# Fitting a minibinder to a helical surface of a PIR superfamily protein

A surface that mixes acidic and hydrophobic side chains poses a double problem: a binder must cover the nonpolar groups while leaving nearby charges either solvated or paired. The helical site considered here, on a PIR superfamily protein from Polaribacter, presented this problem to a 91-residue minibinder.

Target sequence, possibly a single domain: MNNSNNINKSASDTQITEKINLEELDLWISFLNSFSDEYTNLVTKASNSANKEELKNQLLNTFKNNETILNDIVNYKRATHNFIECIDLECDSFYRDTYTKIKKAYRLHFQECNLLNKKVFFRVS

Starting binder: MSEKEIREEDLEKGREFKKSPELKRLARLLLITPMDEEQKEKIIKSIAEENGIELSDEDLRFLVKLFRLAFQGDEEVSEQARKVIASILRD

Predicted starting complex, target first:
């Protein structure tokens, strides 16, 4: 049992198989900036809806979350620029785990934005 | 003229979009707008009209193609299309 376990531990190192996709982060930033830039127009559009108070409140809460996630992603990108000096599994696992948490938060937020924007655009139904 | 892949002429059109503040803003608005596959053309036209953005037939076909490909299930073509969107919107 002595030699193959060491090889398997090295082969199971997710640093090699998990790639932080910087271009996908740029698309996430583009989405978050786009929502931020159009927030006021979305609120104005929601004011023409029968459910205007509920939609405005949802837009405000979603906007606050948008700004938090945007800040988290920008900070993560800056930190990964320094990631080159990570030389052990604990450092690599920290950045991979942080990426996973940010990705989960972004995906939930993206889903919420889609649902909310459908309500704002579908005034008839 | 393939509607199923990103071609060099699509990359050129993306560079043209990046240079136009109005077309760049339209792409931004489309990114945040949920669009069913069957309604993409109508929604893109409607958003452009609501925002006073003049949209040629060629630009409309480009946007329909780009956003259809970006969010379909084929990851290779979808990744290429998403890269074009990000390139247009990147400062």

All structures and binding outcomes were computational estimates, and none was measured. Each variant was made from, and compared with, the working design, meaning the best one found up to that point.

## R to E at position 25, L to I at 31, I to F at 32

In binder helix 2, R25 formed a salt bridge with target E38, and L31 lay against target L27, S30 and F31. Binder I32 contacted target F31, S34, F35 and E38, and its backbone hydrogen-bonded to target N117.

Mutating all three was predicted to destabilize the complex greatly, and no reliable binding geometry emerged. Repulsion from target E38 or crowding by phenylalanine could have been responsible.

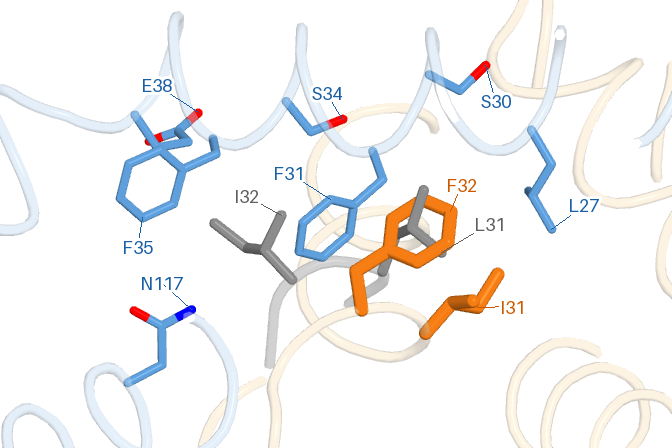
I to F at position 32 and L to I at 31, overlaid on the earlier pose near target F31 and F35, with old side chains gray, new ones orange and target residues blue. Here and below, any dashes link polar atoms that lie close in one sampled model; the discussion ignores those that don't recur across predictions.

## I to L at position 32, K to F at 83

Binder I32 sat against the target's phenylalanine pair, while K83 in helix 5 paired with target E23. The calculation strongly disfavored their replacement and left the binder's placement uncertain. Phenylalanine could not preserve the salt bridge, and leucine's different branching may have fitted poorly.

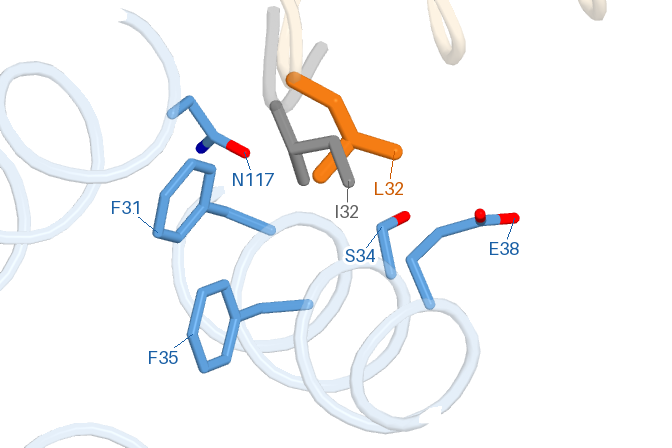
I to L at position 32, beside target F31, S34 and F35.

## T to L at position 33, S to E at 46, K to R at 83

Binder T33, in the loop after helix 2, grazed target F121; S46 in helix 3 had no consistent partner; and K83 bridged to target E23. Together these mutations were predicted to strengthen binding, and all entered the working design.

L33 now rested against target F121, E46 made no steady contact, and R83 touched target E23 without a salt bridge in this model. Better hydrophobic coverage of the aromatic ring was a plausible cause, though no variant isolated it.

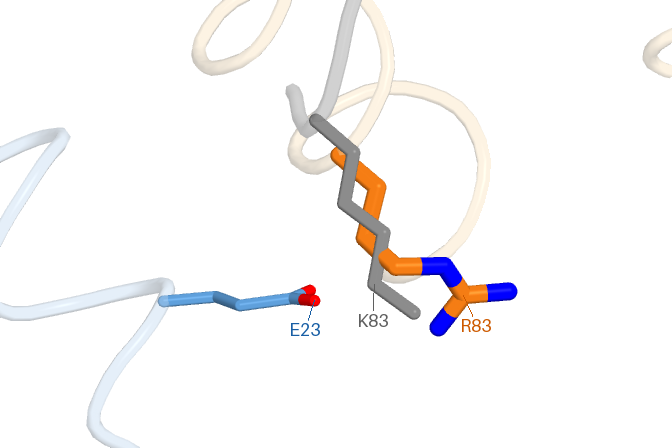
K to R at position 83, beside target E23.

## R to Y at position 28, L to R at 29, L to Y at 31

Along binder helix 2, R28 touched target S34, L29 touched target E38, and L31 covered target L27, S30 and F31. Much weaker binding was predicted for this variant, which could not be placed with confidence. Three reshaped side chains, two of them aromatic, may have kept the helix from seating.

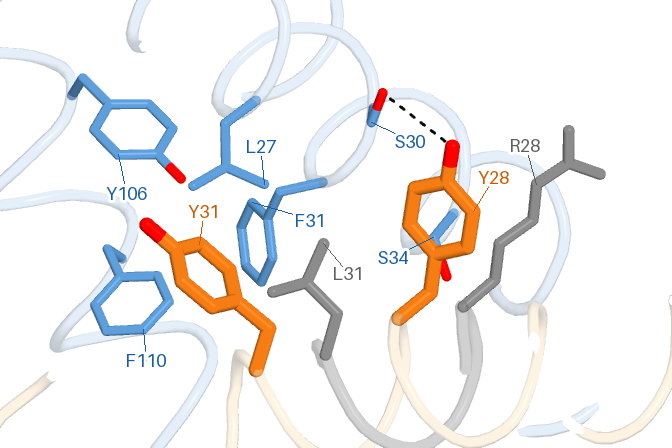
L to Y at position 31 and R to Y at 28, with target L27, F31 and S34.

## R to A at position 28, R to F at 90

Binder R28 lay against target S34, and R90, near the C terminus, paired with target D26. Removing both arginines was heavily disfavored by the calculation. No trustworthy contacts could be assigned, but less positive charge probably suited this acidic face poorly.

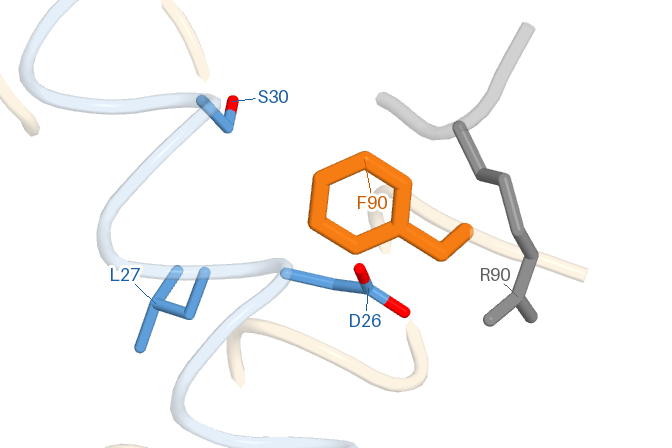
R to F at position 90, near target D26, L27 and S30.

## R to E at position 28, P to T at 34

Binder R28 contacted target S34, while the loop residue P34 met target N114, K118 and F122. The modelled complex was greatly destabilized and its arrangement unclear. Glutamate may have been repelled by nearby target acids, and losing proline may have loosened the loop.

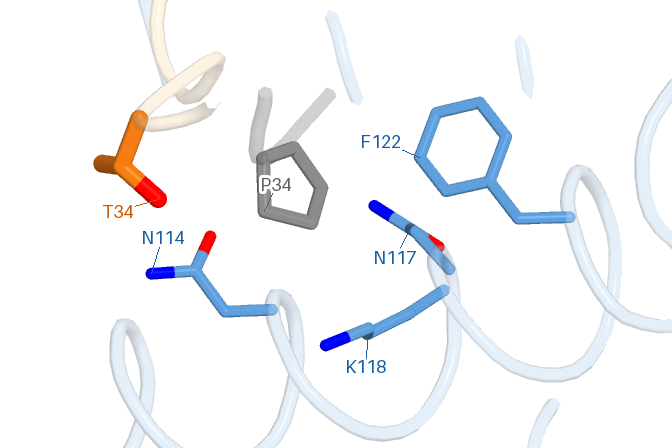
P to T at position 34, overlaid on the earlier pose near target N114, K118 and F122.

## L to D at position 29, P to D at 34, R to H at 83

Binder L29 touched target E38, P34 lay against target N114, K118 and F122, and R83 reached target E23. These mutations were predicted to weaken binding severely, with no dependable docking. Aspartate beside target E38, loss of the proline ring and a largely neutral histidine were all possible causes.

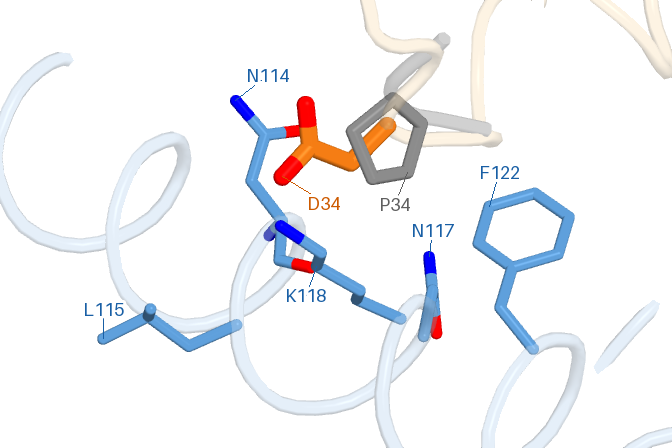
P to D at position 34, overlaid on the earlier pose near target N114, K118 and F122.

## N to Y at position 51

N51, in binder helix 3, had no persistent contact with the target. Tyrosine there was predicted to stabilize the complex greatly and was carried forward.

Y51 both packed against and hydrogen-bonded to target N41, and binder R28 gained contact with target E38. The longer side chain apparently spanned a gap that asparagine could not, bringing a ring and a polar tip to the target's amide.

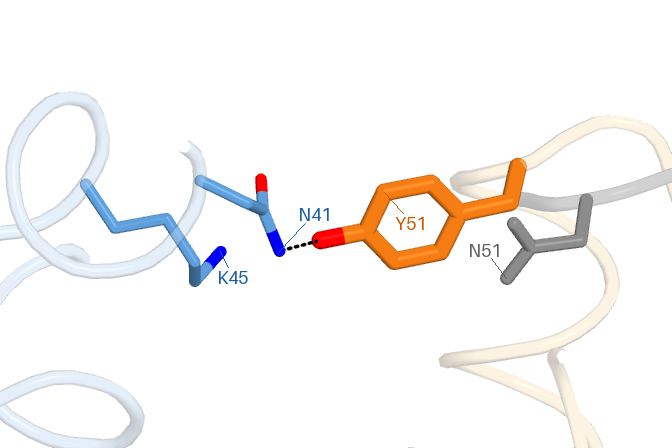
N to Y at position 51, with target N41 and K45.

## L to I at position 33, R to I at 82, R to Y at 83

In the updated working design, L33 contacted target N117 and F121, R82 paired with target E24 and touched target L27, and R83 formed a salt bridge with target E23. The calculation disfavored this variant by a wide margin.

I33 retained target F121 and I82 retained target L27, but Y83 had no steady partner. Loss of both salt bridges was the likeliest explanation, although the loop also lost its contact with target N117.

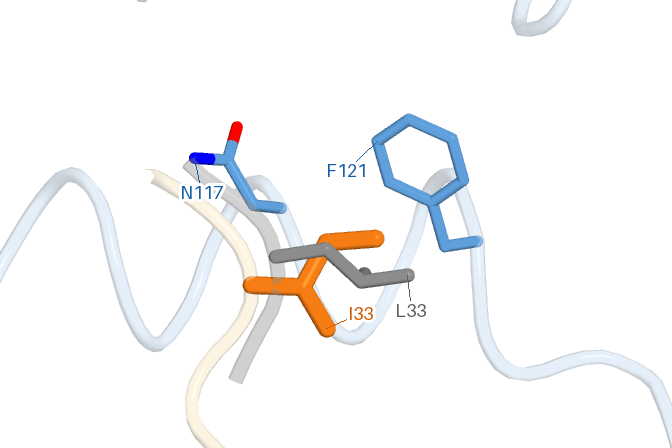
L to I at position 33, beside target N117 and F121.

## R to S at position 25, I to D at 32, E to S at 50

Binder R25 and E50 formed salt bridges with target E38 and K45, respectively, and I32 covered target F31 and F35. A large destabilization was predicted, and the binding mode was unresolved. Besides removing both ion pairs, the mutations put a carboxylate where hydrophobic packing had been, probably at a high desolvation cost.

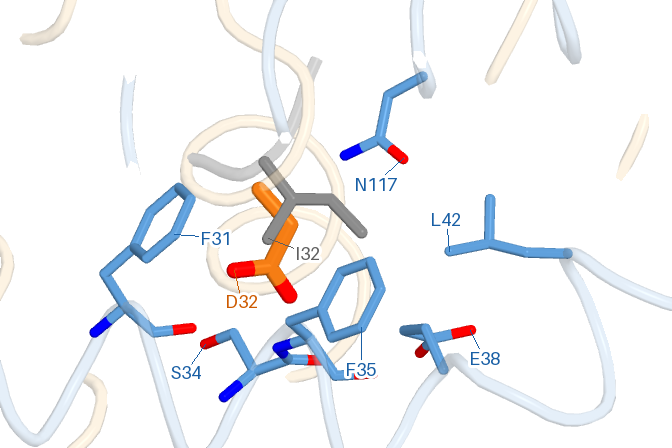
I to D at position 32, overlaid on the earlier pose near target F31, F35 and E38.

## Y to H at position 51

Binder Y51 lay against target N41 and shared a hydrogen bond with it. Histidine was predicted to weaken binding sharply. H51 made no lasting target contact, suggesting that a polar aromatic ring was insufficient without tyrosine's reach.

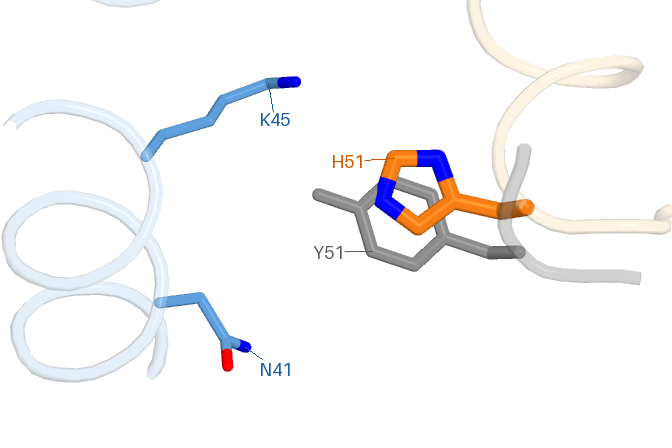
Y to H at position 51, with target N41 and K45.

## I to V at position 32, R to Y at 83

Binder I32 touched target F31, S34, F35 and E38, while R83 paired with target E23. This combination was strongly disfavored by the calculation.

V32 kept the backbone hydrogen bond but lost target F31 and E38, and Y83 touched target E23 without an ion pair. Binder L31 and I85 gained contact with target L27, whereas R28 lost its packing against target E38 and Y51 its hydrogen bond. The binder may therefore have shifted in response to either mutation.

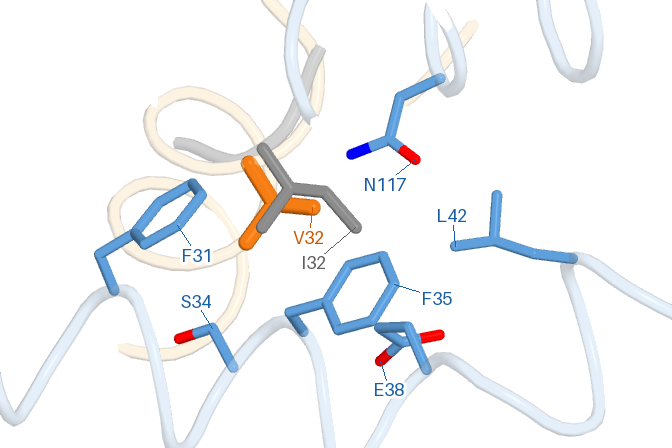
I to V at position 32, among target F31, S34, F35 and E38.

## R to Y at position 25, E to G at 79

Binder R25 bridged to target E38, and E79 in helix 5 brushed target N21. Predicted binding was far weaker after the two mutations.

Y25 touched and hydrogen-bonded to target E38, G79 had no steady partner, and binder I85 gained target L27. Binder R28 again lost its packing against target E38, and Y51 its hydrogen bond. A neutral hydrogen bond may have replaced the salt bridge poorly, or glycine may have destabilized its helix.

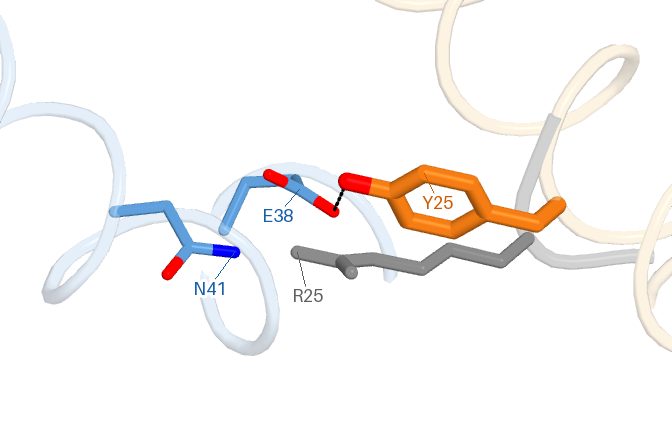
R to Y at position 25, with target E38 and N41.

## S to D at position 20, A to V at 86

Binder S20 occupied a loop without steady target contact, while A86 in helix 5 only skimmed target D26, L27 and S30. The calculation favored this pair, and both mutations joined the working design.

D20 still had no partner, but V86 packed against target D26 and L27. Valine's extra methyl groups plausibly filled a gap, although a contribution from D20 could not be excluded.

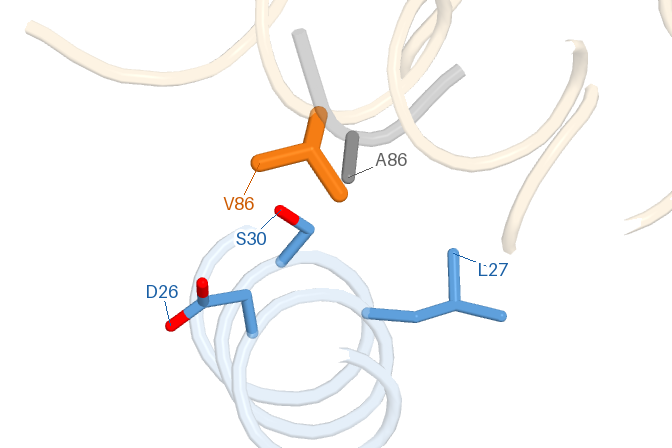
A to V at position 86, beside target D26, L27 and S30.

## R to K at position 28, L to I at 33

Binder R28 now lay along target S34, D37 and E38, forming a salt bridge with the last, and L33 contacted target N117 and F121. Predicted stability was essentially unchanged, and the variant was not adopted.

K28 kept target S34 and paired with target D37, while I33 met target F121 and F122. Preserving charge and hydrophobicity seemingly allowed a comparable set of contacts.

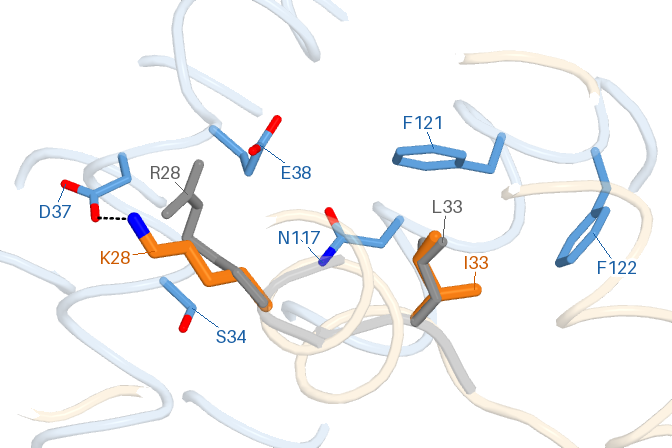
R to K at position 28 and L to I at 33, with target D37, E38, F121 and F122.

## R to H at position 28, I to A at 32, R to Y at 83

Binder R28 and R83 paired with target E38 and E23, respectively, and I32 lay on target F31 and F35. The mutations were predicted to destabilize the complex severely, leaving no credible orientation. Losing two positive charges along with most of a central hydrophobic side chain probably removed too much of the interface.

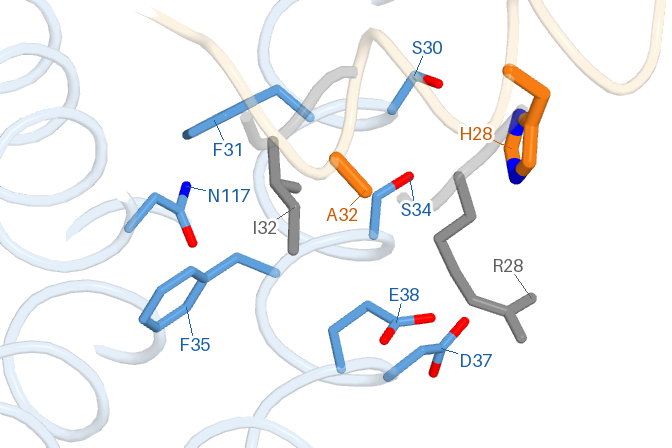
I to A at position 32 and R to H at 28, near target F31, F35, D37 and E38.

## I to V at position 85

I85, in binder helix 5, made only glancing contact with target L27. Valine left predicted binding about the same, so the working design was retained. V85 touched that leucine just as lightly, suggesting that the missing carbon had contributed little.

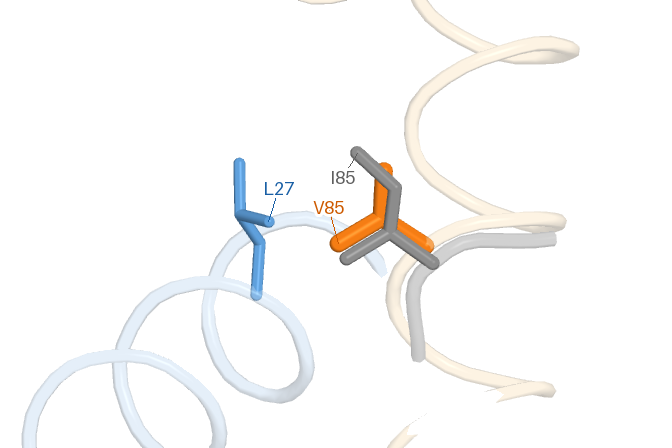
I to V at position 85, beside target L27.

## The accumulated mutations and what the predictions favored

The best design overall combined S to D at position 20, T to L at 33, S to E at 46, N to Y at 51, K to R at 83 and A to V at 86. Its interface was modelled confidently, and it was predicted to bind far more strongly than the starting binder.

Final binder: MSEKEIREEDLEKGREFKKDPELKRLARLLLILPMDEEQKEKIIKEIAEEYGIELSDEDLRFLVKLFRLAFQGDEEVSEQARRVIVSILRD

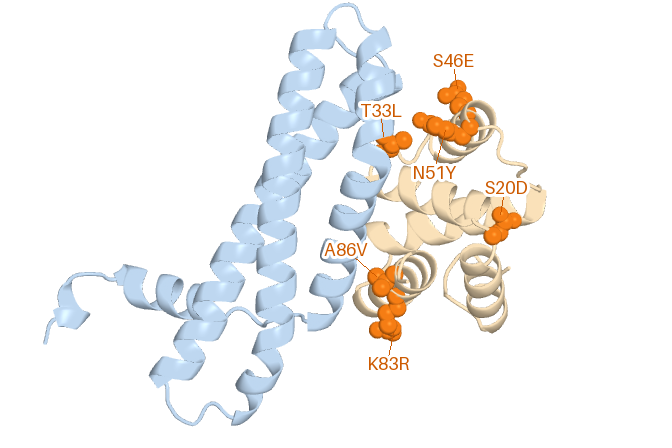
The final complex, with the target pale blue, the binder pale orange and mutated side chains as orange spheres.

The predictions favored a hydrophobic center: binder L31 and I32 against target F31, with I32 also reaching target F35, leucine or isoleucine at 33 against target F121, and proline at 34 beside target N114 and K118. Around it they favored positive binder side chains facing target acids, namely R25 toward E38, arginine or lysine at 28 toward D37 or E38, and R82 and R83 near E24 and E23. Binder E50 supplied the opposite pairing with target K45. Added reach was favored as tyrosine at 51, meeting target N41, and probably as valine at 86, meeting target D26 and L27.

The calculation disfavored histidine at 51, along with variants that reshaped L31 or I32, put charge at 29, replaced P34, or removed the positive charges facing the acids. Of these preferences, only that for Y51 rested on single mutations; the others were inferred from combinations.